The target was the transcription antitermination protein NusB from a candidate division WOR-3 bacterium. Its site was a mostly helical surface, with a hydrophobic patch bordered by loops and an acidic stretch.

Target sequence: MGIAESRRVARELALMVVYCSKVKERLKARDCEKEVLSLLDEEDLQISKVDEEAKRFYKKLIDAYEEHKDKALELIGQHLERWEIERMNPLDLAILELGVCELLGIGDVTYKVTISEAVNLAKKFSSNRAPLLVNAVMDSIAKTLGLAQ

Starting minibinder, 63 residues: MARLDLNRASLRRFLDDPDDESLEALARDSGMTVDEVIAAIRAYGGDDARSRDFRRLLRIVIR

This is the structural model for those sequences.
């Protein structure tokens, strides 16, 4: 499995954890990780089949999320054309939070790859409209952060 | 508040084996129409309650 595919797997796992934490408001990301790993074991997907790069990148993603989630939410709210973060479904918000936390805290890939992979998550898991929203919001945030230089 | 007001046993059966019969049972057991069930699930982020990838996410939520 190539590095890009390993990191894509890591992003999918991290999305499951972040989504769980947003829907089950009482659970922290750490507790949701246990729920996700238990489910993957039951669903014939085992974390042990995930290569070392995926495990390493997953940990980076979760650490970045825990460190940067409040700033990410602030940026997302500032970059919506309508002030409707509270009306956003939890899956689209989880994708945006994870992607913006990657922009803020992880330098392993370019900001364009980060945005493209967030759009891919939206295409795979969310609605037909979500990829356009994710692309627009994250591109605007990347410009504010000076990454588009 | 993103909370599912769906019958848990019927929802789990639907997520395990999504077909028209299990969806109709979920609607009946939840006191809803099929369209209302689909709308309730869609509020969690998916277009189609039968999508395999989205169903994996929902299983986490109802555990």
């Amino acid at each position: 499995m190539g590095i890009a595919e390993s990191r894509r797997v890591a992003r999918e796992l991290a999305l499951m954890v972040v989504y769980c934490s947003k829907v089950k408001e009482r659970l922290k990301a750490r507790d949701c990780e246990k729920e996700v790993l238990s489910l993957l074991d039951e669903e014939d997907l085992q974390i042990s089949k995930v290569d070392e790069e995926a495990k390493r990148f997953y940990k980076k993603l979760i650490d970045a999320y825990e460190e940067h989630k409040d700033k990410a939410l602030e940026l997302i709210g500032q970059h919506l054309e309508r002030w409707e973060i509270e009306r956003m479904n939890p899956l689209d918000l989880a994708i945006l939070e994870l992607g913006v936390c990657e922009l803020l805290g992880i330098g392993d890939v370019t900001y364009k790859v980060t945005i493209s992979e967030a759009v891919n998550l939206a295409k795979k898991f969310s609605s037909n409209r979500a990829p356009l929203l994710v692309n627009a919001v994250m591109d605007s945030i990347a410009k504010t952060l000076g990454l588009a230089q | 508040m993103a909370r599912l007001d769906l019958n848990r046993a019927s929802l789990r059966r639907f997520l395990d084996d999504p077909d028209d019969e299990s969806l109709e049972a979920l609607a009946r057991d939840s006191g809803m129409t099929v369209d209302e069930v689909i709308a309730a699930i869609r509020a969690y982020g998916g277009d189609d309650a039968r999508s395999r990838d989205f169903r994996r996410l929902l299983r986490i939520v109802i555990r």

At the start, the binder's fourth helix laid F54, L57, I60 and V61 across a patch that included target M16, Y19, C20, V23, L91 and F125. Binder R59 and R63 reached the acidic stretch, and the loop before that helix ran beside target S126 to N128. All structures and binding changes here were computed predictions, not measurements. Each variant was built on the best design so far, the incumbent, and compared with it.

The first variant combined D47F, R56A and R63E. Binder D47 had hydrogen-bonded to target N128, R56 had grazed M16, L39 and L45, and R63 had formed salt bridges with E35 and E42. Interaction with the target was predicted to be disfavoured, and the starting design stayed. No reliable pose emerged. Placing a glutamate beside target glutamates was a plausible cause, although the replacements were not tested separately.

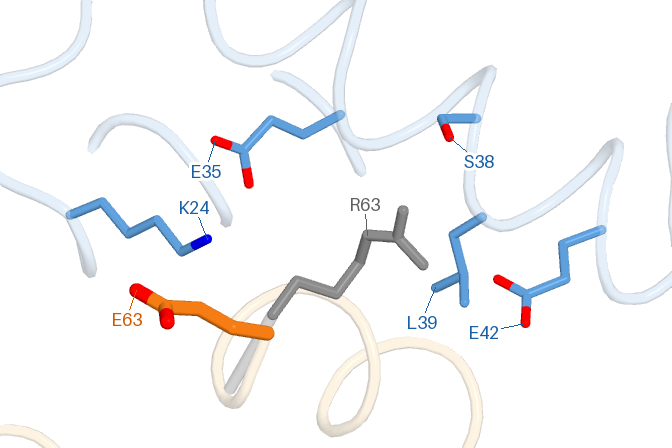
R63E beside target K24, E35, S38, L39 and E42, with the old side chain gray, the new one orange and target residues blue. The close-ups each come from a single predicted structure, whose polar contacts are dashed; the description keeps to bonds found in a majority of the models.

Next came A2W with L57M. Binder A2, in the N-terminal loop, had only brushed target V23, while L57 had rested on M16, Y19, L91 and F125. In silico, the pair raised affinity, and this variant became the incumbent. W2 packed against target N89 and P90, and M57 kept the leucine's partners while adding L15, though binder I60 lost V36 and L39. The indole's added surface or methionine's flexible reach could each have helped.

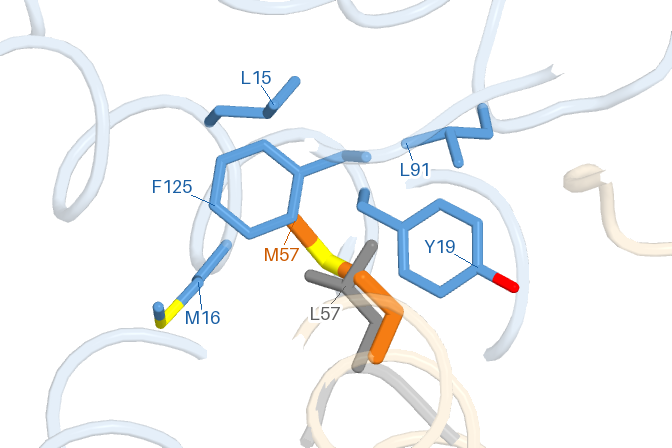
L57M among target L15, M16, Y19, L91 and F125.

G46F replaced a glycine in the loop before the fourth helix, where it had lightly touched target L91, F125, S126 and S127. It greatly weakened predicted binding and was dropped. The binder could no longer be placed with confidence. Probably the loop lay too close to the target to admit a ring, or needed a backbone conformation that glycine adopts most easily.

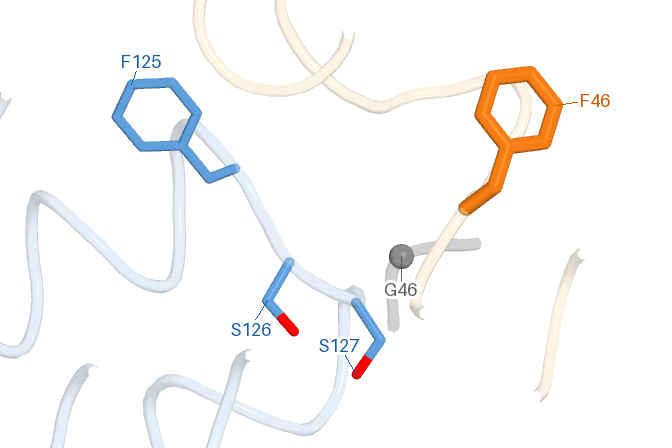
G46F, laid onto the incumbent's pose, beside target F125, S126 and S127.

F54Y and V61A altered the fourth helix, where F54 had contacted target L91 and V61 had contacted Y19 and V23. The variant was expected to bind less tightly than the incumbent. Y54 still met L91, but A61 retained only V23. Elsewhere, binder I60 regained target L39 and R56 lost L45. Shortening the valine may have cost useful packing on Y19, though the new hydroxyl could also have contributed.

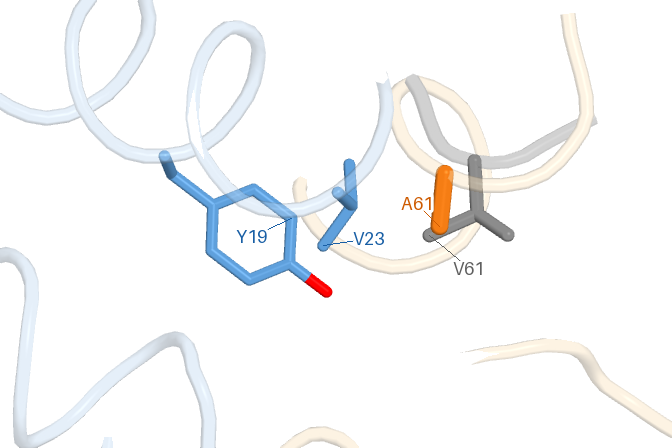
V61A beside target Y19 and V23.

R59H changed a fourth-helix arginine that had lain against target L39 and formed a salt bridge with E43. Under this variant, the modelled interaction was disfavoured. H59 kept L39 but lost E43, and binder R56 slipped off target M16. Histidine, shorter and mostly neutral, was presumably a poor partner for the glutamate, and renewed contact of binder I60 with target V36 and L39 did not compensate.

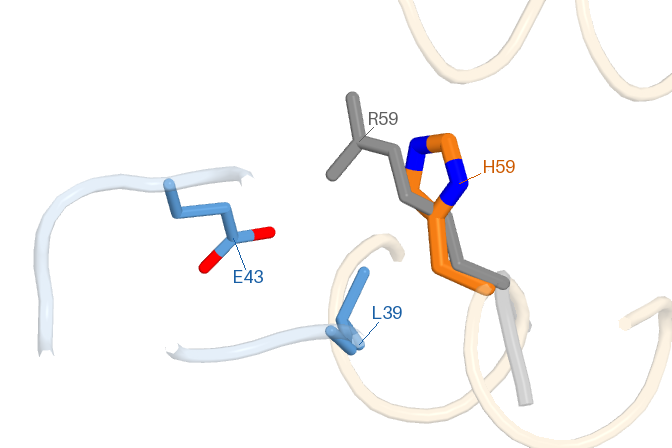
R59H beside target L39 and E43.

G46Q, F54W and R56E came together. In the incumbent, G46 had skirted the target's S126 loop, F54 had leaned on L91, and R56 had packed against M16 and L45. Computed affinity fell sharply, and there was no dependable pose to inspect. Losing the glycine was a likely contributor, given G46F, but the bulkier ring and the charge reversal could not be excluded.

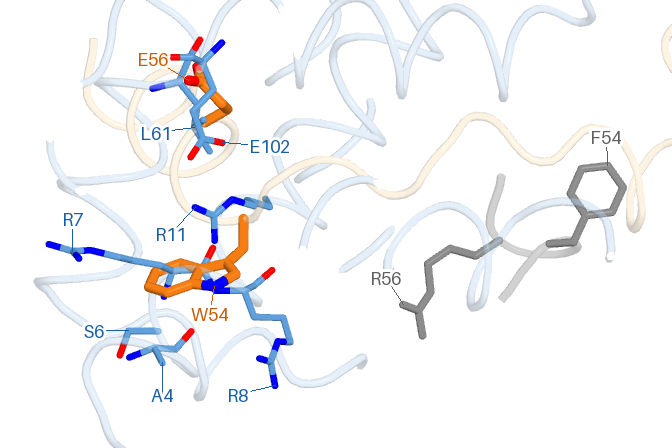
F54W and R56E, laid onto the incumbent's pose, with target A4, S6, R7, R8, R11, L61 and E102.

R59H was then paired with R63W. Binder R59 had bridged to target E43, while the terminal R63 had paired with E35 and E42, hydrogen-bonded to S38 and K24, and touched L39. The replacements weakened predicted binding. H59 only grazed L39, and W63 made marginal contact with target K24 and R26. The likely cost was the loss of charge pairing along the acidic stretch.

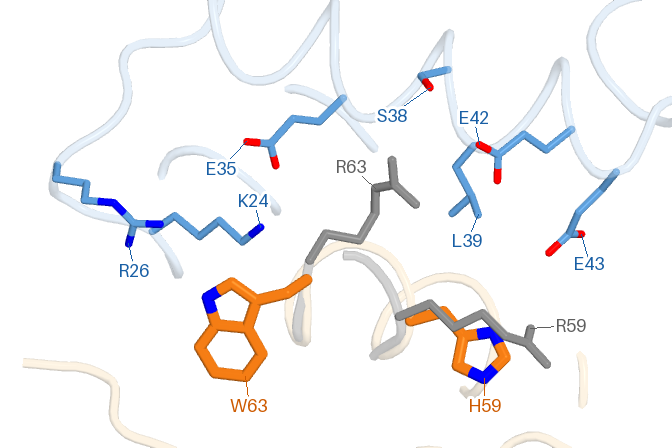
R63W and R59H with target K24, R26, E35, S38, L39, E42 and E43.

R59M put a long, uncharged side chain where arginine had engaged target L39 and E43. Taken alone, it was predicted to bind less tightly than the incumbent. M59 held only L39, and binder R56 lost target L45. Together with R59H, this suggested that covering L39 was not enough and that reaching E43 mattered.

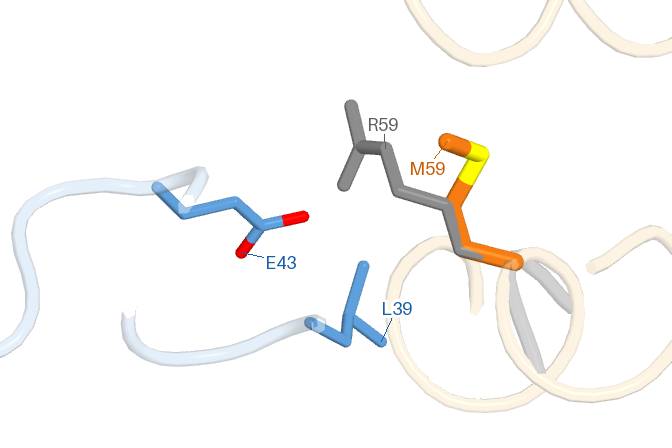
R59M beside target L39 and E43.

G46P replaced the loop glycine that had sat at the edge of target L91 and F125 to S127. Interaction was computed to be strongly disfavoured, and the complex had no trustworthy arrangement. Proline restricts the backbone and removes its amide hydrogen, so the result fitted a loop that depended on glycine's freedom or small size.

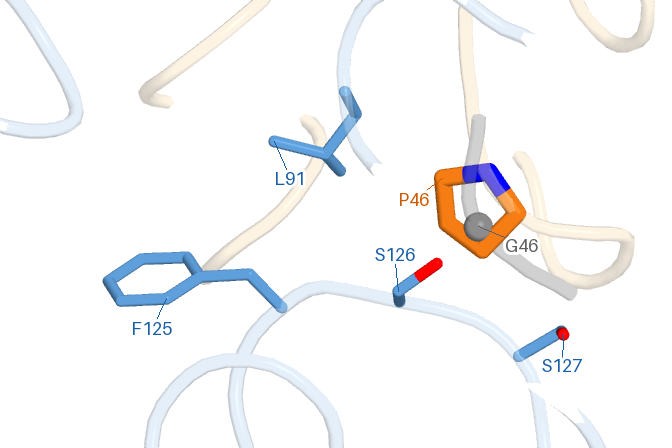
G46P near target L91, F125, S126 and S127.

D53Y, R56K and I60L all fell on the fourth helix. D53 had contacted target K124 and F125, R56 had contacted M16 and L45, and I60 had sat on M16 and C20. In silico, the combination lowered affinity. Y53 kept the same partners, K56 retained only L45, L60 added V36 and L39, and binder M1 reached target E25. With packing gained as well as lost, the contacts did not explain the decline.

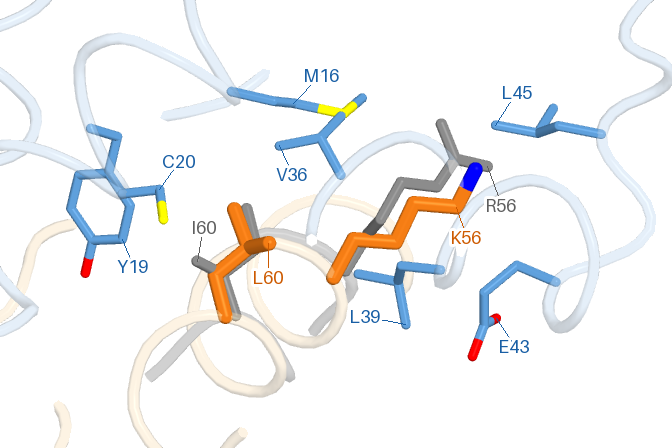
I60L and R56K with target M16, Y19, C20, V36, L39, E43 and L45.

R56F and R59V put hydrophobic side chains where R56 had met target M16 and L45 and R59 had met L39 and E43. They weakened modelled binding severely, leaving the binder's position uncertain. Removing positive charge near the acidic stretch was a reasonable explanation, consistent with the earlier replacements of R59, though the share due to each change was unknown.

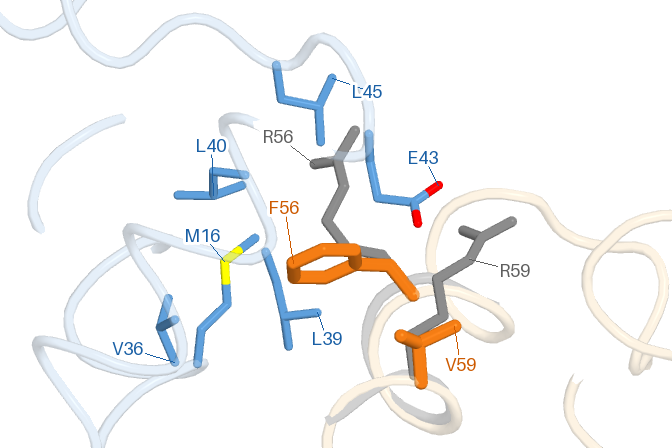
R56F and R59V with target M16, V36, L39, L40, E43 and L45.

I60D changed the isoleucine that had rested on target M16 and C20. On its own, it was expected to leave the binder far less tightly bound than the incumbent. No credible pose was found. A carboxylate on this hydrophobic patch would probably have had to shed water with little in return.

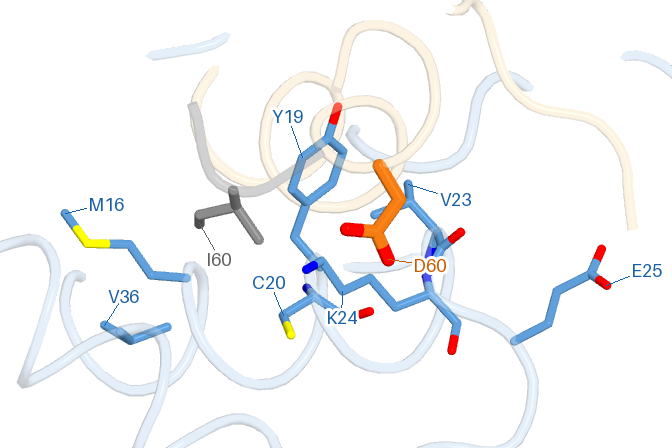
I60D, laid onto the incumbent's pose, with target M16, Y19, C20, V23, K24, E25 and V36.

W2A and M57L restored the starting residues, and G46P accompanied them. W2 had covered target N89 and P90, M57 had sat among L15, M16, Y19, L91 and F125, and G46 had bordered the S126 loop. The predicted interaction was heavily disfavoured, with no settled pose. Because G46P had done similar harm alone, the variant said little about the reversions.

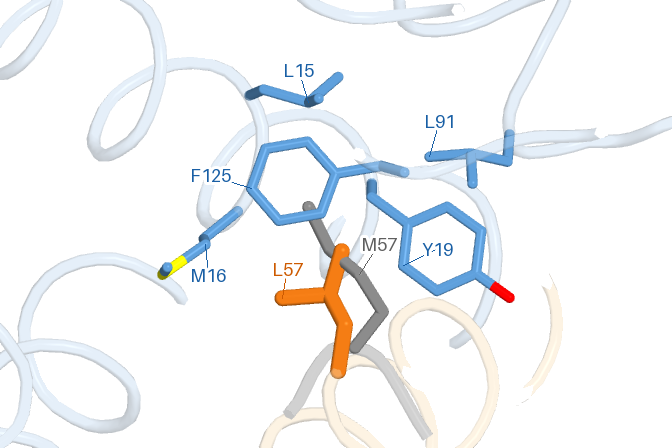
M57L among target L15, M16, Y19, L91 and F125.

Y44M, D47G and R56T followed. Y44, in the third helix, had touched target V23 and hydrogen-bonded through its backbone to Y19. D47 had engaged S127 and N128, and R56 had lain on M16 and L45. Computed affinity rose, and all three replacements joined W2 and M57 in the incumbent. M44 preserved the tyrosine's contacts, G47 gave up the bonds to N128, and T56 kept only M16. Binder M1 reached target E25 and the V61 backbone bonded to K24, although binder D16 came near the like-charged target E43. Another glycine may have let the loop settle better, but no single replacement could be credited.

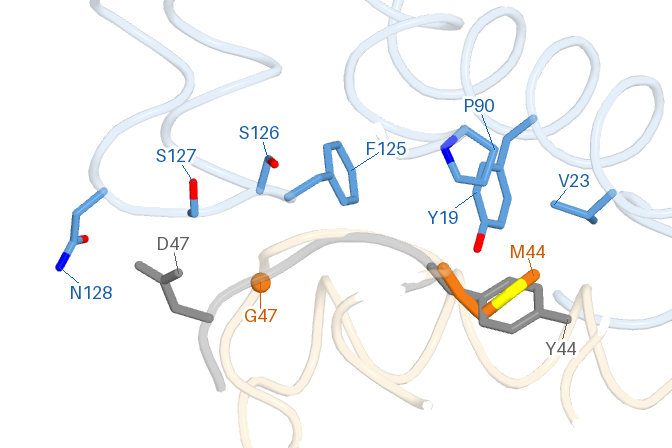
Y44M and D47G with target Y19, V23, P90 and F125 to N128.

F54Q placed a polar amide where the fourth helix's phenyl ring had rested on target L91. It improved predicted binding and was carried forward. Q54 hydrogen-bonded to the backbone of target S126, and binder W2 gained a bond to the backbone of M88. Binder T56 lost target M16, M57 lost L15, and I60 lost its backbone bond to K24. Position 54 apparently lay near enough to the patch's rim for a hydrogen bond to serve better than ring packing.

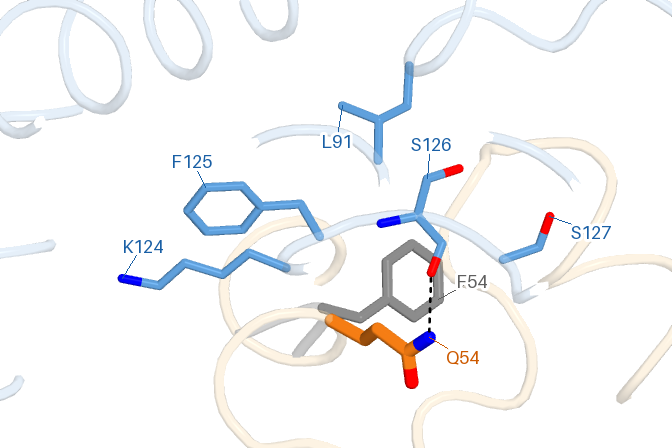
F54Q near target L91, K124, F125, S126 and S127.

D53K was combined with I60V. D53 had packed against target K124 and F125, and I60 against M16, Y19 and C20. The variant was predicted to bind much less tightly than the incumbent. K53 kept its neighbours, but V60 lost M16, and the bonds from binder W2 to target M88 and from V61 to K24 disappeared. Repulsion from target K124, poorer filling of the hydrophobic patch, or both could have been responsible.

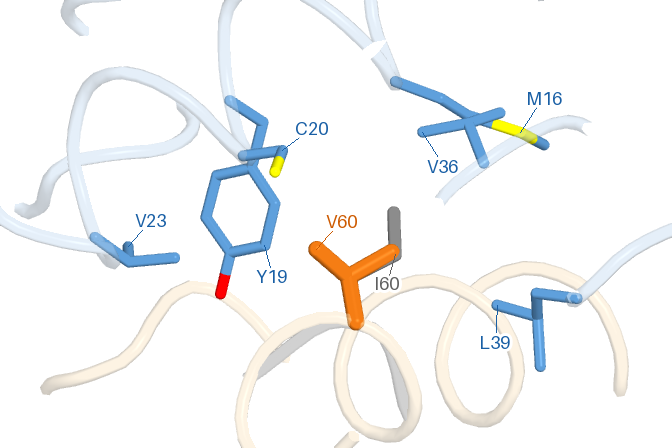
I60V among target M16, Y19, C20, V23, V36 and L39.

M44W was combined with R59M. M44 had contacted target Y19 and V23, while R59 in this incumbent had lain against L39 and E43 without a salt bridge. Under this variant, the modelled interaction was strongly disfavoured. Yet those contacts survived, W44 added target P90, binder R52 bonded to the backbone of E43, and M57 regained L15. The contacts did not account for the loss, though R59M had already been unfavourable alone.

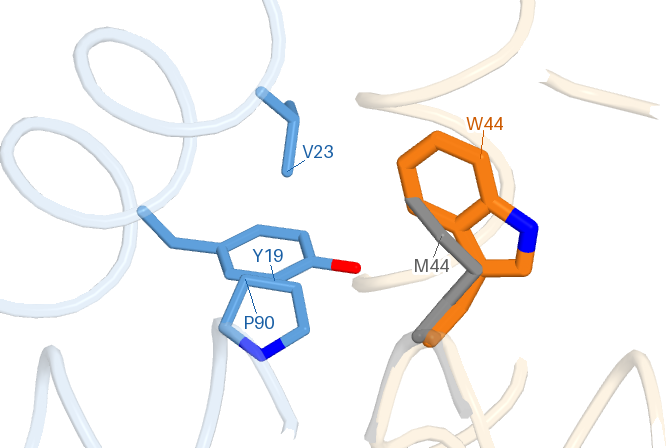
M44W beside target Y19, V23 and P90.

The best design overall was the incumbent established by F54Q, carrying A2W, Y44M, D47G, F54Q, R56T and L57M. Its predicted binding was far better than that of the start, and its interface was modelled with confidence.

Final sequence: MWRLDLNRASLRRFLDDPDDESLEALARDSGMTVDEVIAAIRAMGGGDARSRDQRTMLRIVIR

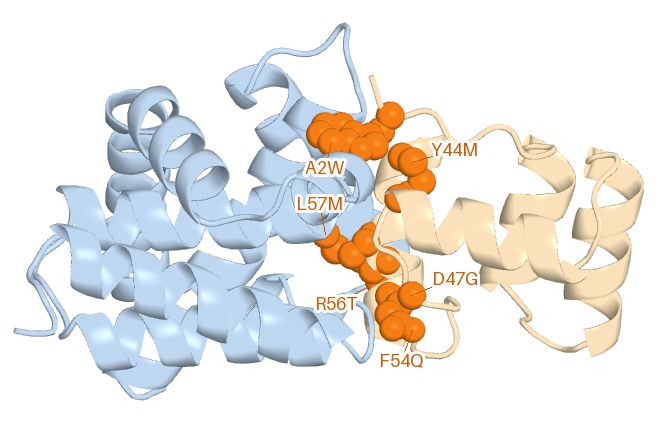
The whole final complex, with the target pale blue, the binder pale orange and side chains that differ from the start as orange spheres.

The predictions favoured a hydrophobic centre, with binder M57, I60 and V61 covering target M16, Y19, C20, V23, L91 and F125. Around it, they favoured glutamine at 54 to bond with the target's S126 backbone, glycine at 46, and arginines at 59 and 63 facing target E43, E35 and E42. Single replacements supported the choices at 46, 54, 59 and 60. Binder W2, on target M88 to P90 and L93, came only as part of a combination, as did M44, G47, T56 and M57, and the case for keeping D53, V61 and R63 also rested on combinations. The predictions argued most clearly against a bulky residue or proline at 46, a carboxylate at 60 and a neutral residue at 59. Less directly, they argued against smaller side chains at 60 and 61, lysine at 53 and loss of the arginine at 63. Added contacts alone were an unreliable guide to better predicted binding.